The starting design is a 63-residue minibinder that lays two helices against a largely helical surface of its target, an ArsR-family DNA-binding transcriptional regulator from Thermomonosporaceae.

Target sequence: MTESTTEPAGGPVDAACGPDDGAAECGPAAVQLGPGAREFLKALASEQRQQMLELFAGGIELTVGTVAERLGIAQPTASQQLALLRRVGLLTSRKDGKQVHYRIDATAVERSLSELQNYLRTCCPPERR

Starting binder sequence: SSSLEEVFKLVIKLAKESDSKNQKKFIKIADPLLKLAKIMGDSDSKEMKKIKKEFKEIKKKVS

Folding the sequences together gives this model.
């Protein structure tokens, strides 16, 4: 019997404020962290991707080849990881001829952070302070 | 960037107020947010320095 449903916590707002997948057991009305913000957090949880993001400190642009060289990884691997970081709103890219250049996407980062902040305030309201 | 600082502060506050299980989960989110703040140049405010110190204390307790 997959019994994970006997009582989804007494009251649907049994908020064990946990940040993991975000939406499942937190907040009223089964509040979900938006898919973009959830993917943003998952992407940030990887040390490899954090090391890749550090290369862009200072707002610089880097090509896929330069990222691969700096991290000592294969270029197809760097390309896949950079595309993932773009998809989740951490990086943006532009084409320059046949090369793709990446940089921090500050606007998308701000949007994802606002979604996360809104979720945390709704599901895990701070105590009276 | 105020949003990153505000989210980091909120995560740390929630970690302080949580039981040990959820504390570990919030710490797992806080670490990459701090690194992102450093990357984006948002980590040197007086508020961020104070909160980074609190974060280190919480990490020590759960390690």
């Amino acid at each position: 019997m997959t019994e994970s449903t006997t009582e989804p916590a007494g009251g649907p707002v049994d908020a064990a404020c946990g940040p993991d997948d975000g939406a499942a057991e937190c907040g009223p009305a089964a509040v979900q962290l938006g898919p973009g913000a959830r993917e943003f957090l998952k992407a940030l949880a990887s040390e490899q991707r954090q090391q890749m993001l550090e290369l862009f400190a200072g707002g610089i642009e880097l090509t896929v080849g330069t990222v691969a060289e700096r991290l000592g990884i294969a270029q197809p691997t760097a390309s896949q990881q950079l595309a993932l970081l773009r998809r989740v709103g951490l990086l943006t890219s532009r084409k320059d001829g046949k090369q793709v250049h990446y940089r921090i996407d500050a606007t998308a980062v701000e949007r994802s952070l606002s979604e996360l902040q809104n979720y945390l305030r709704t599901c895990c309201p701070p105590e009276r302070r | 960037s105020s949003s990153l600082e505000e989210v980091f502060k909120l995560v740390i506050k929630l970690a302080k107020e949580s039981d040990s299980k959820n504390q570990k989960k919030f710490i797992k989110i806080a670490d990459p947010l701090l690194k992102l703040a450093k990357i984006m140049g948002d980590s040197d405010s007086k508020e961020m320095k104070k909160i980074k110190k609190e974060f280190k204390e919480i990490k020590k307790k759960v390690s």

The binder's first helix runs along the target from Glu110 to Pro126, while its second reaches target Leu44, Leu53 and Ile104. All structures and outcomes here are computed rather than measured, with the effect of each substitution inferred from how a predictive model rates the interface. Each step alters the reference, the best binder so far, and is compared with it.

Step 1 introduces p.Ser3Arg/p.Ser18Ala. Binder Ser3, in the first helix, hydrogen-bonds to target Glu110, whereas binder Ser18 lies in a loop without lasting target contact. The predicted effect is positive, and both substitutions enter the reference. Arg3 forms a salt bridge with target Glu110, rests against Leu113 and hydrogen-bonds to Ser114 and Gln117. Ala18 remains uninvolved, so the reach and charge of arginine are the likelier explanation, although neither substitution is tested alone.

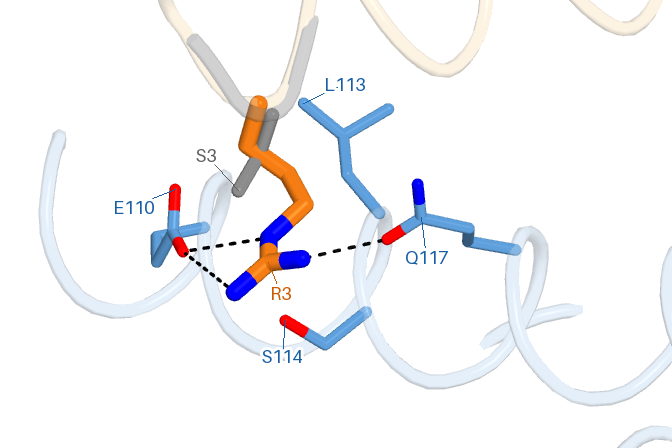
The p.Ser3Arg site, with the old side chain in gray, the new one in orange, and target Glu110, Leu113, Ser114 and Gln117 in blue. Here and below, any dashes link polar atoms that lie close in one sampled model; some don't hold up in repeat predictions, and the text doesn't count them.

Step 2, p.Asn22Tyr/p.Ile29Ser, alters the second helix, where Asn22 grazes target Cys17 and Ile29 lies against target Pro19. The pair is computed to be strongly unfavorable. Tyr22 only brushes target Ala16 and Cys17, and Ser29 scarcely reaches Pro19. Losing the nonpolar bulk of isoleucine may contribute, with tyrosine offering little in return.

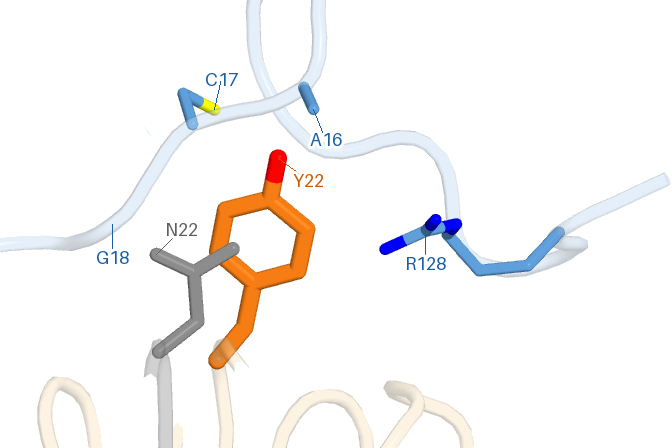
The p.Asn22Tyr site with target Ala16, Cys17, Gly18 and Arg128.

In step 3, p.Lys25Met/p.Phe26Leu replaces a second-helix lysine that has no stable target contact in the reference and a phenylalanine resting on target Cys124. The predicted effect is negative. Met25 finds no partner and Leu26 merely skims target Leu120. Although binder Ile29 gains contact with target Leu116, leucine probably fills the ring's space less well.

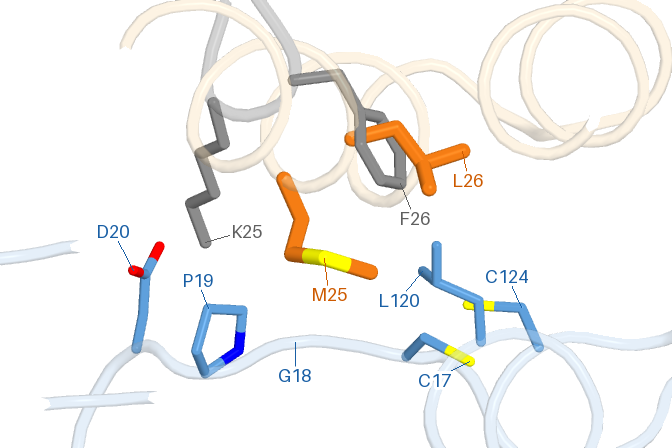
The p.Lys25Met/p.Phe26Leu sites with target Cys17 to Asp20, Leu120 and Cys124.

Step 4 tests p.Leu4Tyr/p.Phe26Tyr, whose original side chains meet target Leu113 and Cys124, respectively. This is computed to be unfavorable. Tyr4 keeps the Leu113 contact, but Tyr26 only grazes target Leu120 and Cys124. Binder Val7 also parts from target Leu113, and binder Met40 from target Val109, suggesting that the added bulk or hydroxyl groups disturb the fit.

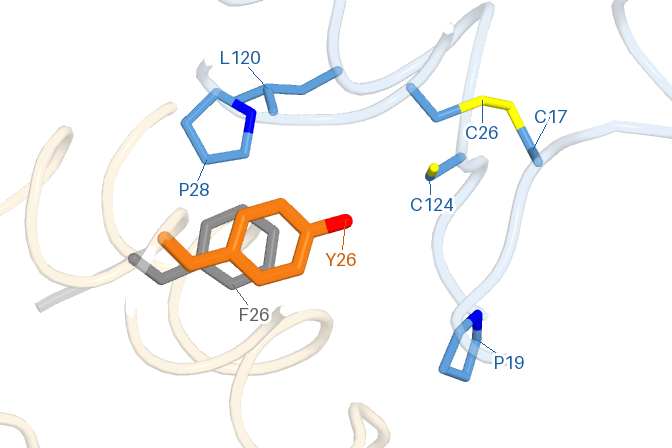
The p.Phe26Tyr site with target residues including Pro19, Leu120 and Cys124.

Step 5 applies p.Arg3Leu/p.Leu10Phe to the first helix. Arg3 makes polar contacts with target Glu110, Ser114 and Gln117, and Leu10 sits on target Leu120. A large negative effect is predicted. Leu3 still touches the target helix but cannot supply a salt bridge or side-chain hydrogen bonds. That loss is a plausible cause, though Phe10, now spanning target Leu120, Arg121 and Pro126, may also fit poorly.

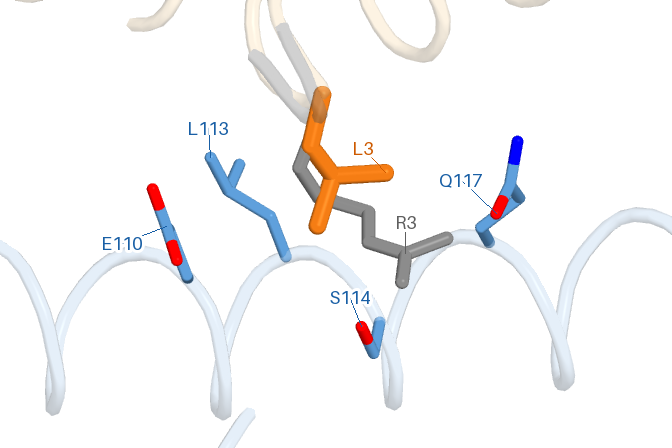
The p.Arg3Leu site with target Glu110, Leu113, Ser114 and Gln117.

In step 6, p.Val11Ala/p.Pro32Leu changes a first-helix valine that just reaches target Leu120 and a second-helix proline lying on target Leu44. The combination is computed to be favorable and becomes the reference. Ala11 remains marginal, while Leu32 covers target Leu41, Leu44 and Ala45. Leucine probably suits this hydrophobic patch, and it is also a better helix former than proline, but a contribution from Ala11 cannot be excluded. Binder Arg3 loses its hydrogen bond to target Ser114, which therefore seems dispensable.

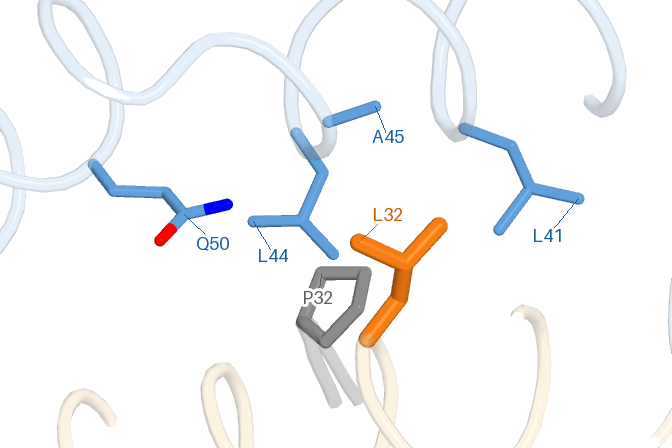
The p.Pro32Leu site with target Leu41, Leu44, Ala45 and Gln50.

Step 7 makes p.Arg3Trp/p.Val7Thr. Arg3 pairs with target Glu110 and hydrogen-bonds to Gln117, while Val7, one turn along the binder helix, nestles among target Leu113, Leu116 and Gln117. The predicted effect is negative. Trp3 lies broadly on the target helix without the salt bridge. Thr7 leaves Leu113 and hydrogen-bonds to Gln117, which loses its bond to binder Glu6. The new contacts apparently do not repay the lost charge pairing and nonpolar packing.

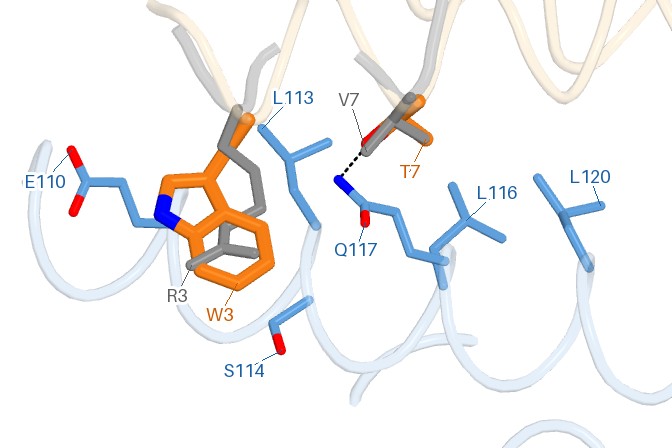
The p.Arg3Trp/p.Val7Thr sites with target residues including Glu110, Leu113, Leu116 and Gln117.

Step 8, p.Lys25Ile/p.Ile39Trp, exchanges the unengaged Lys25 and a second-helix isoleucine set against target Leu53 and Glu54. It is computed to be highly unfavorable. Trp39 extends to target Leu44 and Gln50, hydrogen-bonds to Glu54 and makes a backbone hydrogen bond with Gly58. However, binder Leu36 separates from target Leu44, and binder Met40 from target Ile104, so the large ring may gain its contacts at its neighbors' expense.

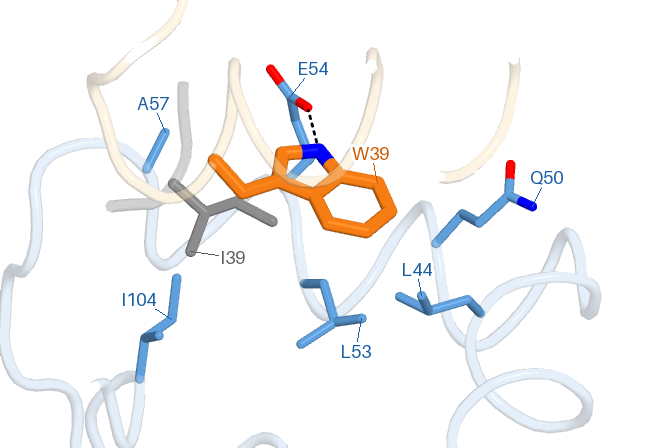
The p.Ile39Trp site with target residues including Leu44, Gln50, Leu53 and Glu54.

Step 9 introduces p.Val7Lys/p.Leu14Val along the first helix, where Val7 contacts target Leu113, Leu116 and Gln117, and Leu14 contacts target Leu120 and Cys124. The predicted effect is strongly negative. Val14 keeps its partners, but Lys7 loses Leu116, the binder shifts, and its Arg3 no longer hydrogen-bonds to target Gln117. A long, charged side chain is probably ill-suited to the mostly nonpolar site that Val7 occupies.

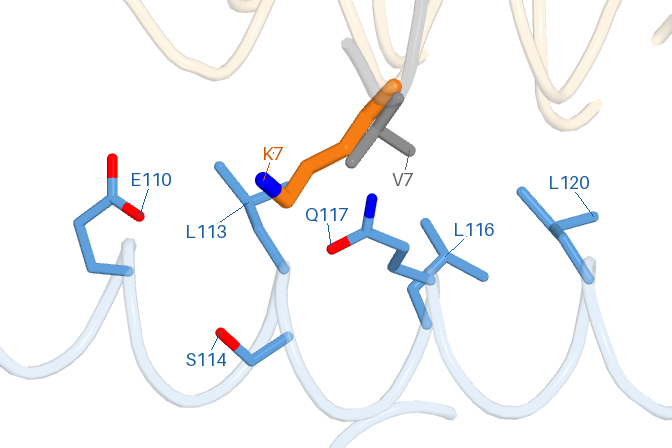
The p.Val7Lys site with target residues including Leu113, Leu116 and Gln117.

In step 10, p.Leu33His/p.Ile39Val alters second-helix residues that meet target Leu116 and target Leu53 and Glu54, respectively. The result is computed to be very unfavorable. Both new side chains retain those partners and Val39 adds target Ile104, yet the binder settles differently. The contacts give no clear explanation, although placing polar histidine against leucine may be costly.

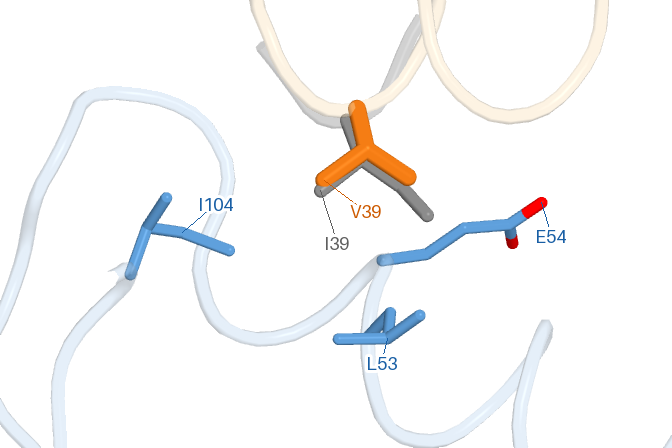
The p.Ile39Val site with target Leu53, Glu54 and Ile104.

Step 11 tests p.Phe26Ser/p.Leu32Trp. In the current reference, Phe26 lies against target Leu120, Cys123 and Cys124, and Leu32 against target Leu41, Leu44 and Ala45. The predicted effect is large and negative. Ser26 has no lasting contact, and Trp32 retains only Leu41. Both hydrophobic patches appear to suffer, one from too small a side chain and the other from too large a one.

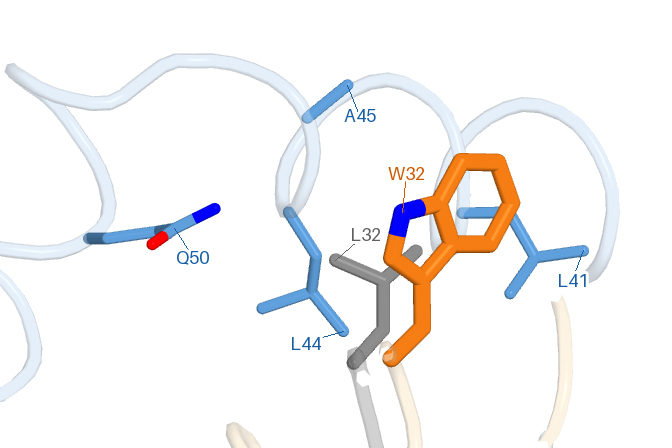
The p.Leu32Trp site with target Leu41, Leu44, Ala45 and Gln50.

Step 12, p.Arg3Leu/p.Ile39Ser, replaces the arginine paired with target Glu110 and the isoleucine on target Leu53 and Glu54. This is computed to be strongly unfavorable. The variant cannot be placed reliably on the target, so its contacts are unknown. Removing a salt bridge from one helix and hydrophobic bulk from the other may leave too little to define an orientation.

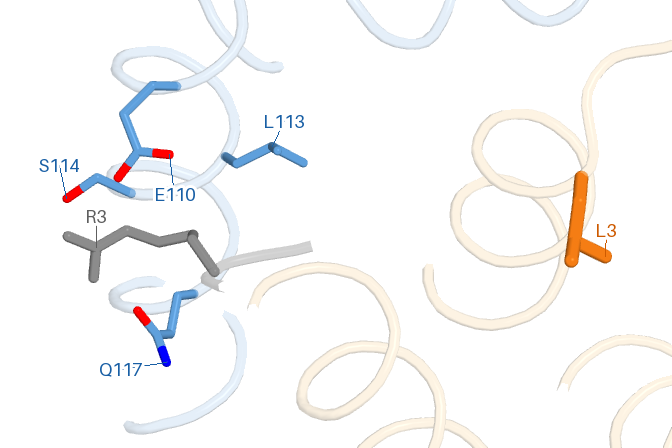
The p.Arg3Leu site, with the variant overlaid on the reference pose, beside target Glu110, Leu113, Ser114 and Gln117.

Step 13 applies p.Val7Ile/p.Ile39Leu to the valine among target Leu113, Leu116 and Gln117 and the isoleucine beside target Leu53 and Glu54. A negative effect is predicted. Ile7 keeps the same partners, whereas Leu39 holds target Leu53 and trades Glu54 for Ala57 and Ile104. These contacts do not account for the decline, which may reflect sensitivity to side-chain shape at either site.

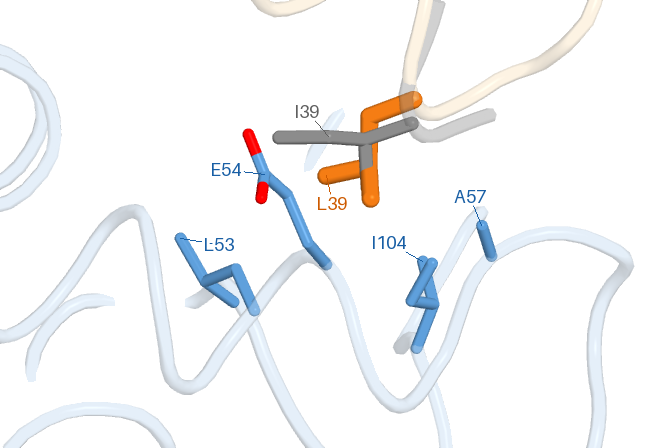
The p.Ile39Leu site with target Leu53, Glu54, Ala57 and Ile104.

In step 14, p.Leu14Phe/p.Lys35Asp changes the leucine on target Leu120 and Cys124 and a second-helix lysine lying along target Gln50. The pair is computed to be highly unfavorable. Phe14 additionally reaches target Pro125 and Pro126, and Asp35 hydrogen-bonds to Gln50, so lost contacts are not the explanation. Crowding by the ring or the reversal of charge could be responsible.

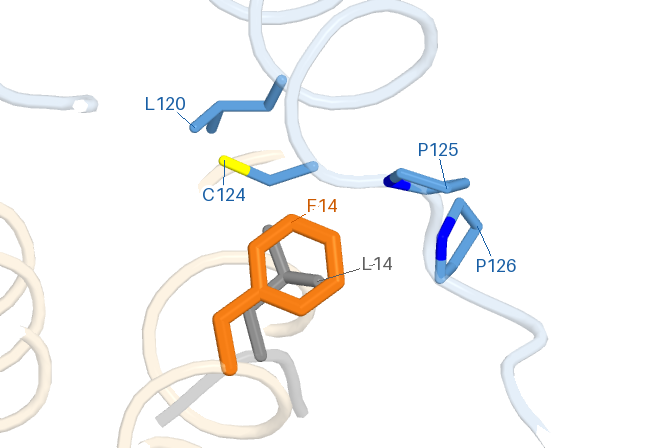
The p.Leu14Phe site with target Leu120, Cys124, Pro125 and Pro126.

Step 15 makes p.Arg3Met/p.Ile29Gln. Arg3 bonds to target Glu110 and Gln117, while Ile29 lightly brushes target Leu116 and Leu120. The predicted effect is strongly negative. Met3 lies on target Glu110, Leu113 and Ser114 without the polar bonds, and Gln29 stays peripheral. Length alone seems not to replace arginine's charged tip, and an amide near the target leucines may add a penalty.

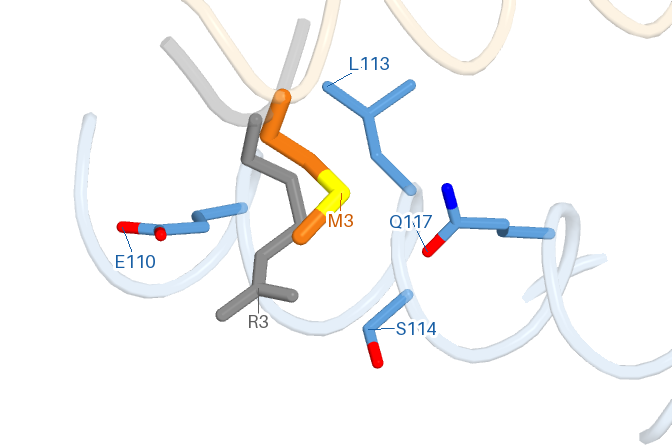
The p.Arg3Met site with target Glu110, Leu113, Ser114 and Gln117.

Step 16 introduces p.Leu10Met/p.Phe26Ser. Both original residues contact target Leu120, and Phe26 also meets target Cys123 and Cys124. The variant is computed to be very unfavorable. Met10 spreads over target Gln117, Leu120 and Arg121, but Ser26 again makes no stable contact, which points to the missing aromatic ring as a likely cause.

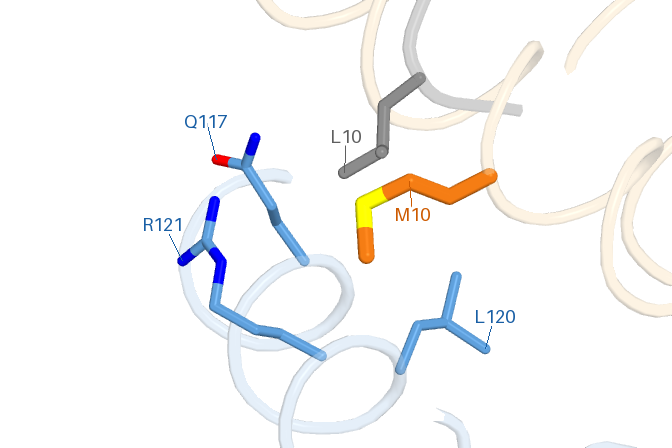
The p.Leu10Met site with target Gln117, Leu120 and Arg121.

The best design overall is the reference established in step 6, carrying p.Ser3Arg/p.Val11Ala/p.Ser18Ala/p.Pro32Leu. It is computed to be far more favorable than the starting design, and its interface is predicted with confidence.

Final binder sequence: SSRLEEVFKLAIKLAKEADSKNQKKFIKIADLLLKLAKIMGDSDSKEMKKIKKEFKEIKKKVS

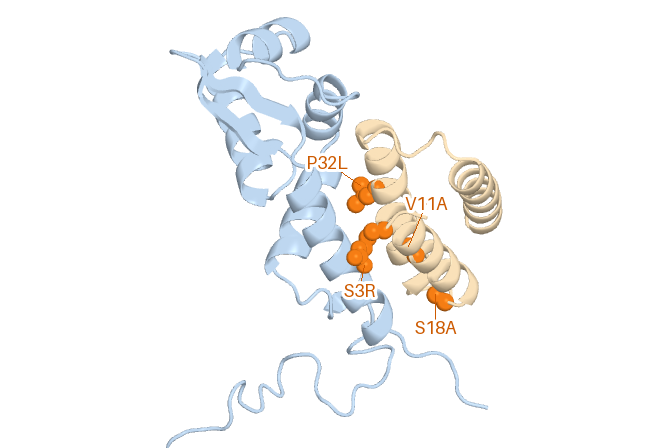
The whole final complex, with the target in pale blue, the binder in pale orange and side chains that differ from the start as orange spheres.

Against this target, the predictions favor a closely fitted hydrophobic face with a charged anchor at one end, although paired substitutions leave each position's role an inference. On the binder's first helix, that means arginine at position 3 for target Glu110 and Gln117, a compact valine at 7 for target Leu113 and Leu116, and leucines at 10 and 14 around target Leu120. On the second, it means phenylalanine at 26 for target Leu120, Cys123 and Cys124, leucine at 32 for target Leu41, Leu44 and Ala45, and isoleucine at 39 for target Leu53 and Glu54. Binder Leu33, Leu36 and Met40 complete the nonpolar face, the latter two untested.

The predictions disfavor variants that give up the charge at binder position 3, place polar side chains at 7, 26, 29, 33 or 39, or put aromatic rings at 4, 10, 14, 32 or 39. Even conservative exchanges on this face accompany poorer predicted outcomes, and additional contacts alone are no sign of a better design.